A binder at this site has to cover exposed nonpolar side chains while supplying partners for the backbone groups and charges around them. The target is an iron-sulfur cluster assembly protein from Cytophagales, and the site spans several strands, nearby loops and part of a helix.

Target sequence: MQPPITITSRAQNEITSTLKANKIPDEYGLRVGIKGGACSGSIVLGFDTRSSDDLEYAIDGIRVFIDKKHLMYVLGVSVDYEEGLNGSGYTVSTLEKQPNTAN

Starting minibinder, 91 residues: EPSPNLFGIKIRNRNGEIDTMTLIVVLELPDGRIAVLNATIDFARGRRRSDFRVLDRGRPREITRAEALALLDADTELSPAYKAQVRAFIQ

In silico complex, binder last:
């Protein structure tokens, strides 16, 4: 099956480094989910174990958990990692959409 | 100084603003069990979430904040500076 999300090489490196450096147990994977209200929810990343409601994916050797109820909302998300002007951190983007001001 | 990989995940929204910070710290306990201190600060709503567990041979068991802090204090592998940052984040 095609994976529902993309993880960039920078994000893959950082996730793998974090799992290894912190000796995070193998049952943990990257959770990609939604927080906040349904109408304006944001994509959330974290490390967690699989629950019974989760779909599990192997994306470039990274175990990824997505709650079945949230799959439609996370389809096409791209997880990246930046080291830049505002410091380091993960970024998430959804499927590319034309904004109201796409000129 | 602590490694960025040992402290928190910063997640930015589409505008590049920091939206949440998630910390996950693993402590190896003397008896061979693993404690996982997982916590999130949601800056937009001013909320904190925590999930502190001890993993005992495939079964997670929730522990209290006080227990998590005690395990953190007893740890000898993490630097004192890093432990102080973790404590401030999860207290």
């Amino acid at each position: 099956m095609q994976p529902p999300i993309t993880i960039t090489s920078r994000a893959q490196n950082e996730i793998t480094s974090t799992l290894k450096a912190n000796k995070i147990p193998d049952e943990y994977g990257l959770r990609v989910g939604i927080k906040g209200g349904a109408c304006s929810g944001s994509i959330v990343l974290g490390f967690d174990t699989r629950s019974s409601d989760d779909l599990e994916y192997a994306i470039d050797g990274i175990r990824v958990f997505i709650d079945k109820k949230h799959l439609m909302y996370v389809l096409g998300v791209s997880v990246d990692y930046e080291e830049g002007l505002n410091g380091s951190g993960y970024t998430v983007s959804t499927l590319e959409k034309q904004p109201n001001t796409a000129n | 100084e602590p490694s960025p990989n040992l402290f928190g995940i910063k997640i930015r929204n589409r505008n590049g603003e920091i939206d949440t910070m998630t910390l996950i710290v693993v402590l190896e306990l003397p008896d061979g069990r693993i404690a996982v201190l997982n916590a999130t600060i949601d800056f937009a709503r001013g909320r904190r979430r925590s999930d502190f567990r001890v993993l005992d041979r495939g079964r997670p068991r929730e522990i209290t904040r006080a227990e998590a802090l005690a395990l953190l204090d007893a740890d000898t592998e993490l630097s004192p500076a890093y432990k102080a940052q973790v404590r401030a984040f999860i207290q």

All structures and binding outcomes here are computed predictions, not measurements. Each variant is ranked against the template, the best design up to that point. Mutations are always in the binder, and target residues are identified as such.

## Variant 1: N5H/I9V/N38T

Loop residue N5 hydrogen-bonds to target S17 and N22. I9, on the first strand, rests against target F47 and Y90, and N38, on the third, hydrogen-bonds to the target F47 backbone. Would N5H/I9V/N38T help or hurt the interaction?

It is predicted to hurt badly, leaving no reliable pose. Lost hydrogen bonds or thinner packing could be responsible, but the mutations cannot be judged separately.

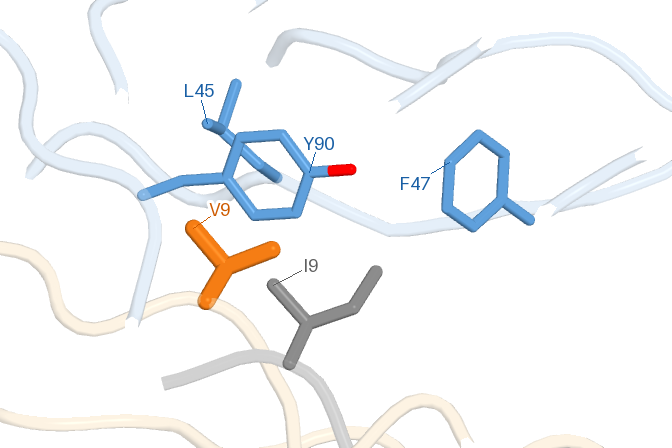
I9V near target L45, F47 and Y90, with the old side chain gray, the new one orange and target residues blue. Here and below, any dashes link polar atoms that lie close in one sampled model; the text goes by what most predictions agree on, which may be fewer bonds.

## Variant 2: D42Y

D42, on the third strand, forms a salt bridge with target K35. Is D42Y positive, negative or null for affinity?

Strongly negative, the prediction says, and the binder cannot be placed with confidence. Tyrosine removes the charge and adds bulk, probably a poor trade beside this lysine.

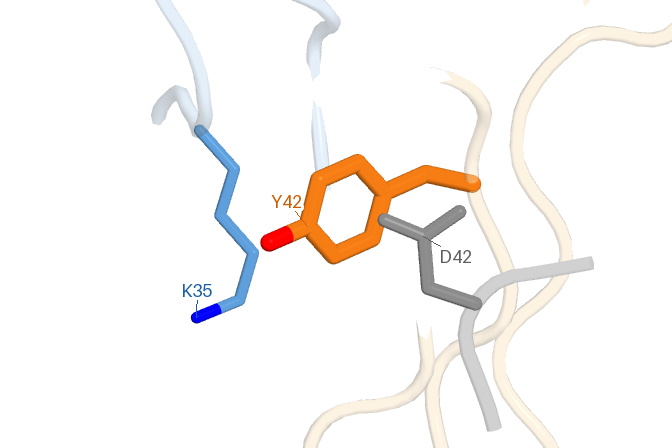
D42Y beside target K35.

## Variant 3: N5I/E28R/E77D

N5 hydrogen-bonds to target S17 and N22, while strand residue E28 and loop residue E77 have no consistent target partners. Does N5I/E28R/E77D reduce affinity?

Yes, predicted affinity falls sharply, with no dependable pose. Isoleucine cannot reproduce asparagine's side-chain hydrogen bond, although the other mutations might also disturb the binder itself.

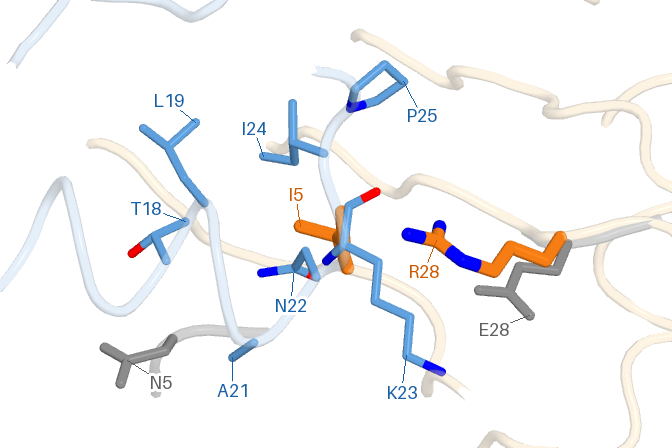
N5I and E28R, laid onto the template's pose, near target T18, N22, K23 and I24.

## Variant 4: R12S

R12, on the first strand, hydrogen-bonds to the backbone of target N86 and G87, while its own backbone pairs with target Y90. If you ordered R12S, should you expect better or worse binding than the template's?

Much worse, by the prediction, and the pose becomes uncertain. Serine could keep the backbone pairing but is probably too short to replace arginine's other contacts.

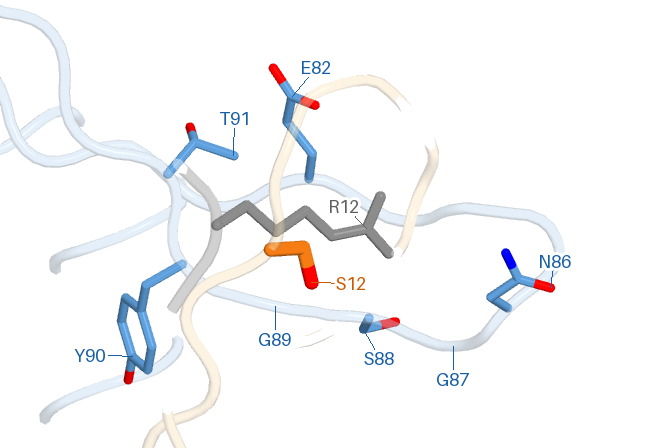
R12S among target E82, N86, G87 and Y90.

## Variant 5: N38D

The N38 side chain hydrogen-bonds to the backbone of target F47. Would N38D help or hurt?

It greatly hurts modelled binding, and no trustworthy complex emerges. Aspartate has nearly the same shape but lacks the amide's hydrogen-bond donor, so it may leave an unpaired charge facing a backbone carbonyl.

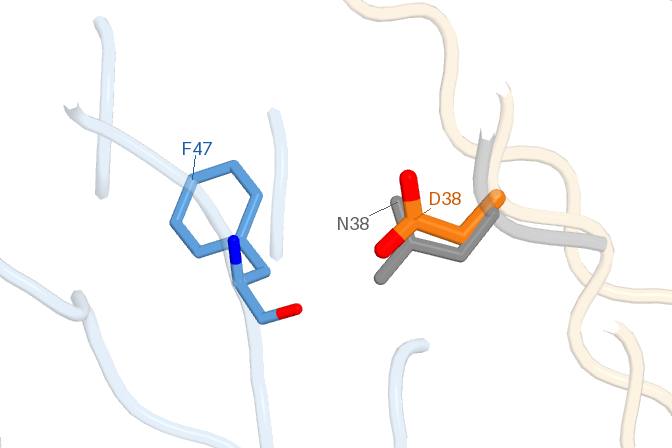
N38D, laid onto the template's pose, beside target F47.

## Variant 6: V26I

V26, on the second strand, sits against target I24. How would you rate V26I for affinity: positive, negative or null?

Negative, most likely: computed binding drops and the pose is unresolved. Since isoleucine keeps the nonpolar character, there may simply be little room for its extra carbon.

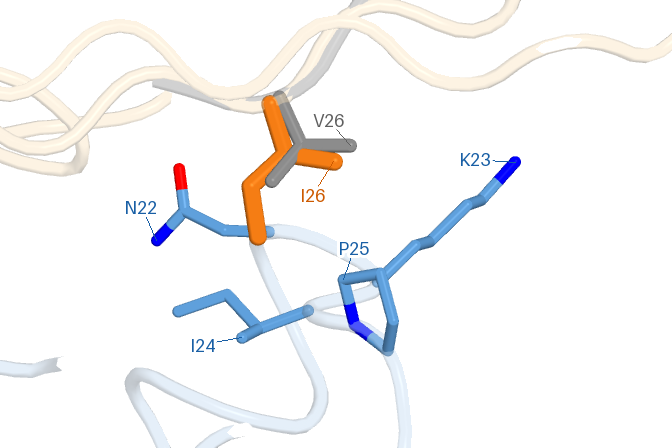
V26I, laid onto the template's pose, near target N22, K23, I24 and P25.

## Variant 7: V26E

The contact between V26 and target I24 is nonpolar, with target K23 next along the chain. Does V26E reduce affinity?

Yes, the predicted loss is large, and no clear binding arrangement remains. Pressing a carboxylate against isoleucine probably costs more in lost hydration than the lysine could repay.

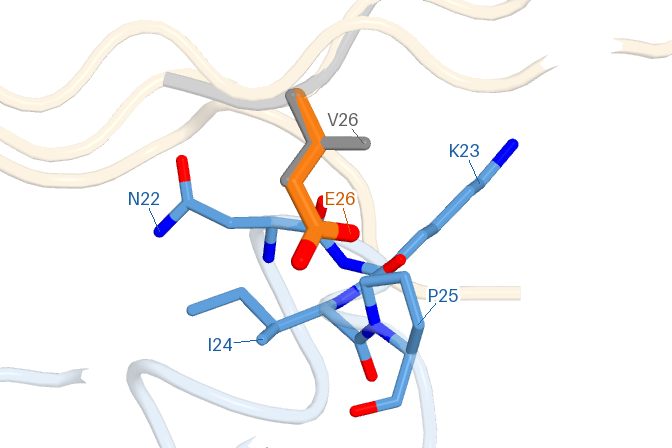
V26E, laid onto the template's pose, near target K23, I24 and P25.

## Variant 8: L55M

L55, on the fourth strand, leans on target Y28. Would an order for L55M bring a better or worse binder?

Neither; predicted binding is about the same. M55 still meets target Y28, and binder V36 picks up target P25. One flexible nonpolar side chain seems to substitute for another, and the starting design remains the template.

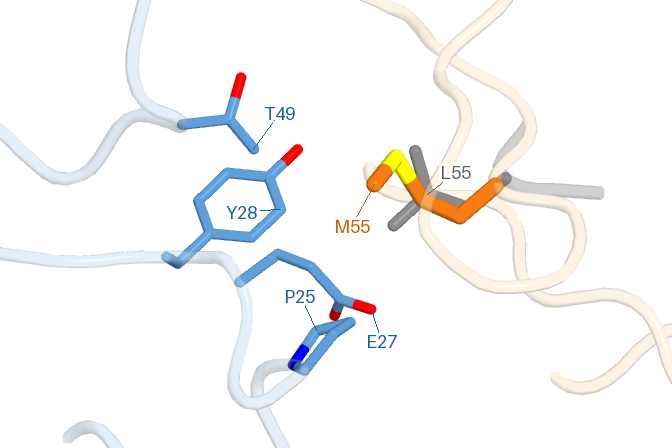
L55M near target P25, E27, Y28 and T49.

## Variant 9: N5D/I11Y/D42E

N5 hydrogen-bonds to target S17 and N22, first-strand I11 covers target V44 and L45, and D42 pairs with target K35. Would N5D/I11Y/D42E help or hurt?

It is expected to hurt, and the binder's placement is doubtful. Tyrosine might crowd the interface, but the new charge at position 5 or the longer acid at 42 could also matter.

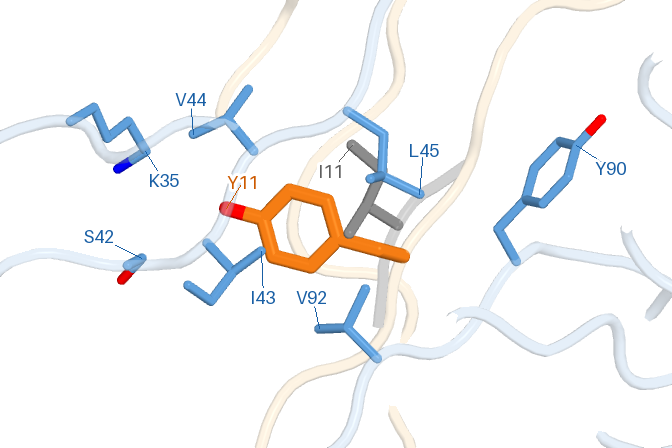
I11Y near target V44, L45, Y90 and V92.

## Variant 10: I9M

I9 lies against the aromatic target residues F47 and Y90. Is I9M positive, negative or null for affinity?

Positive, according to the prediction. M9 keeps those partners and also reaches target L30, L45 and G46. Its longer, unbranched side chain probably fills this nonpolar patch more completely. I9M joins the template.

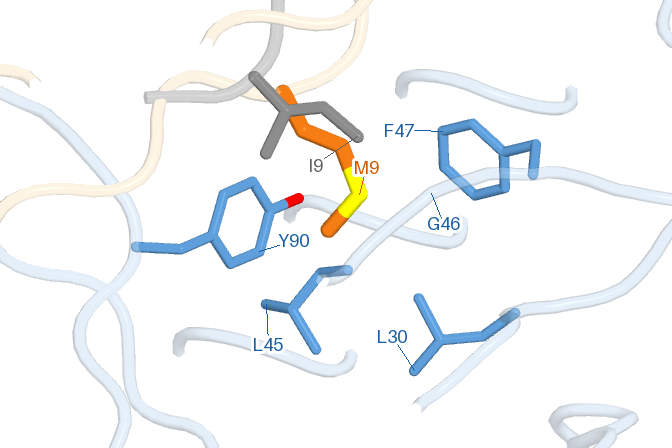
I9M among target L30, L45, G46, F47 and Y90.

## Variant 11: I11L/R12K/R53K

In this template, I11 touches target L45, and R12 hydrogen-bonds to the backbone of target N86 and S88. Fourth-strand R53 forms a salt bridge with target D48 and a hydrogen bond with target T49. Does I11L/R12K/R53K reduce affinity?

No, it raises predicted affinity greatly. L11 contacts target Y90 as well as L45. K12 gains a salt bridge to target E82, hydrogen-bonds to the target G87 backbone and retains the backbone pairing with target Y90. K53 keeps arginine's partners.

Elsewhere, L55 gains target E27 and Y28, P60 gains target T49, and binder I24 loses target Y28. The new charge pair and added packing are plausible causes, though no mutation is isolated. All three are carried forward.

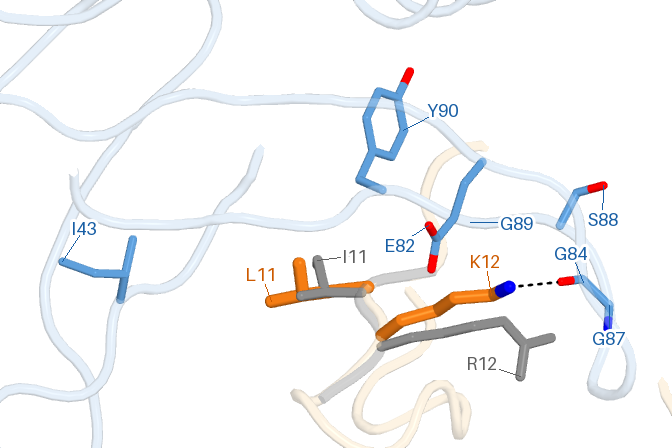
R12K and I11L near target I43, E82, G87 and Y90.

## Variant 12: D19E

D19, on the second strand, makes no lasting contact with the target. Before ordering D19E, would you expect it to bind better or worse than the template?

Neither; computed binding is roughly unchanged. E19 only grazes target S42, so lengthening this peripheral acid probably matters little. The template keeps D19.

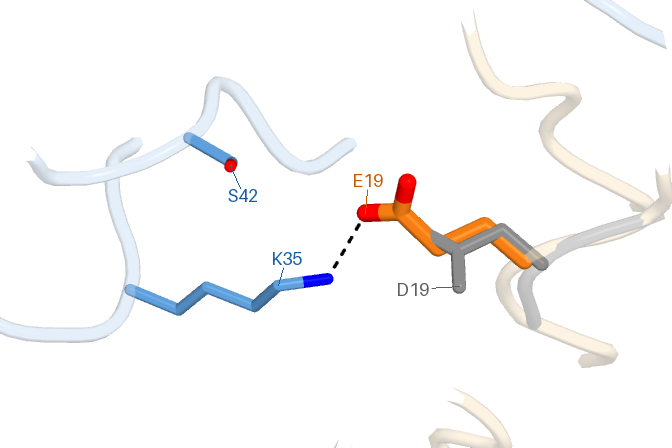
D19E near target K35 and S42.

## Variant 13: M9V/V26Q/L55W

M9 now contacts target L45, G46, F47 and Y90; V26 meets target I24; and L55 covers target P25, E27 and Y28. Would M9V/V26Q/L55W help or hurt?

It hurts predicted binding. V9 keeps the same partners, Q26 moves to target K23, and W55 adds target T49 and a hydrogen bond to target Y28. K53 loses target D48 and T49, although binder R49 takes over the salt bridge. Poorer filling at position 9 and the lost nonpolar contact at 26 may outweigh the additions.

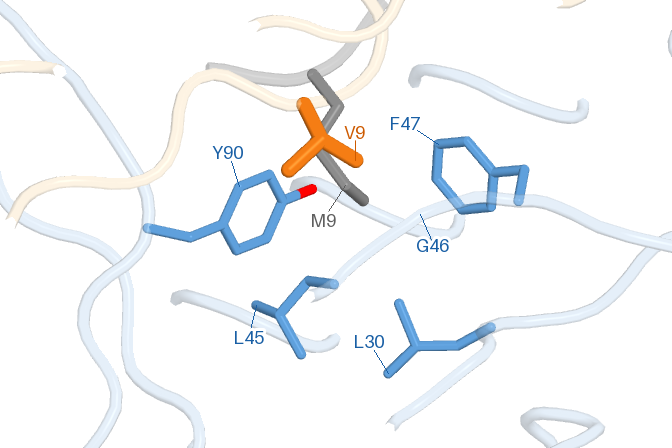
M9V among target L30, L45, F47 and Y90.

## Variant 14: K12R/I18G/L55F

K12 pairs with target E82, loop residue I18 brushes target N86, S88 and G89, and L55 rests on target P25, E27 and Y28. Would you rate K12R/I18G/L55F positive, negative or null?

Strongly negative for predicted affinity, and the pose shifts. R12 loses the salt bridge and backbone pairing, merely skimming target T91 and V92. G18 has no stable contact, F55 keeps leucine's partners, and K53 lets go of target D48 and T49. Arginine's fit or a glycine-loosened loop may unsettle the first strand, though F55 could contribute.

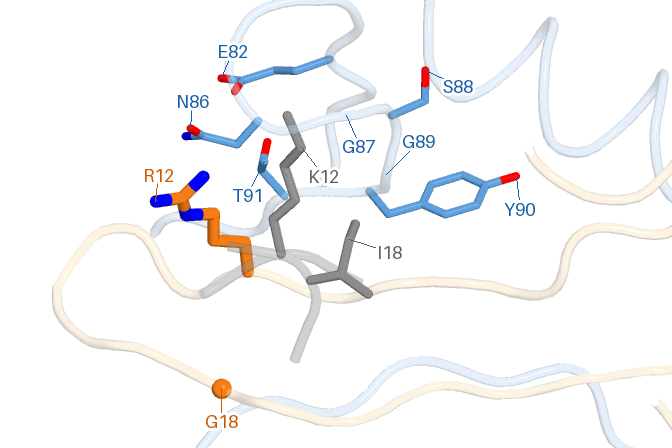
K12R and I18G near target E82, N86, S88 and T91.

## Variant 15: K12R/D19E/V36A

K12 bridges to target E82, D19 has no regular partner, and third-strand V36 touches target P25 and Y28. Does K12R/D19E/V36A reduce affinity?

Yes, modelled affinity drops steeply. R12 hydrogen-bonds to the target backbone but misses target E82, A36 loses target P25, and E19 just reaches target S42. Since D19E alone is about neutral, the lost salt bridge, the reduced packing or both are the likelier causes.

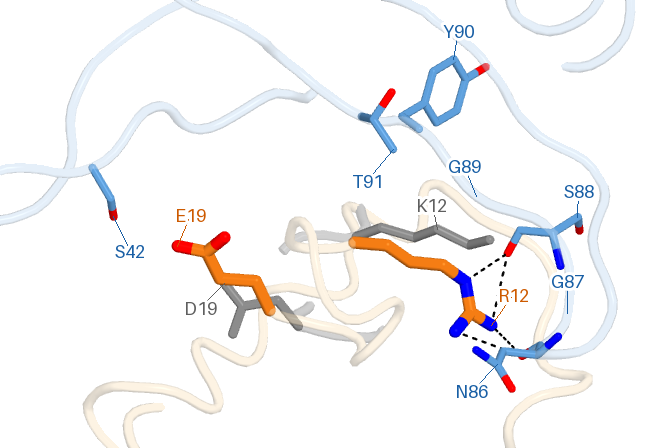
K12R and D19E near target S42, N86, S88 and Y90.

## Variant 16: K10A/V26P/K53R

First-strand K10 pairs backbone to backbone with target Y90, V26 contacts target I24, and K53 engages target D48 and T49. If ordered, should K10A/V26P/K53R bind better or worse than the template?

Far worse, in the prediction, with no credible pose. Proline lacks a backbone NH and often disrupts strands, making V26P a reasonable suspect, but the other mutations are not cleared.

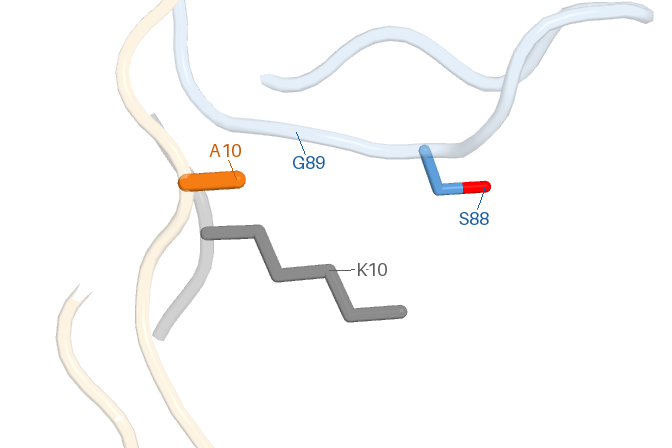
K10A near target S88 and G89.

## What the target wants

The best design overall is variant 11, which carries I9M/I11L/R12K/R53K and is predicted to bind far better than the start.

Its sequence: EPSPNLFGMKLKNRNGEIDTMTLIVVLELPDGRIAVLNATIDFARGRRRSDFKVLDRGRPREITRAEALALLDADTELSPAYKAQVRAFIQ

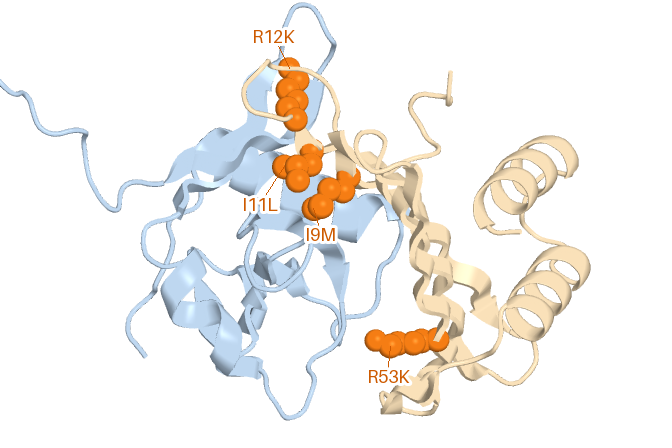
The whole final complex, with the target pale blue, the binder pale orange and side chains that differ from the start as orange spheres.

The predictions favor a first strand that pairs with target Y90 through the backbone at positions 10 and 12, with nonpolar side chains covering target L45, F47 and Y90. Methionine at 9 has direct support, while leucine at 11 and lysines at 12 and 53 are supported as a group. Binder I24, V26, I34, V36 and L55 extend the nonpolar surface over target I24, P25 and Y28. Position 26 does best with compact valine, whereas 55 tolerates methionine.

Around this core, the predictions favor matched polar partners: lysine at 12 for target E82, a positive charge at 53 for target D48, aspartate at 42 for target K35, and asparagine at 38 for the target F47 backbone. They argue against a short side chain at 12, an acid at 38, an aromatic ring at 42, and extra bulk or negative charge at 26. Replacing N5, shrinking V36 and introducing glycine at 18 or proline at 26 also look risky, though that evidence comes only from combined mutations.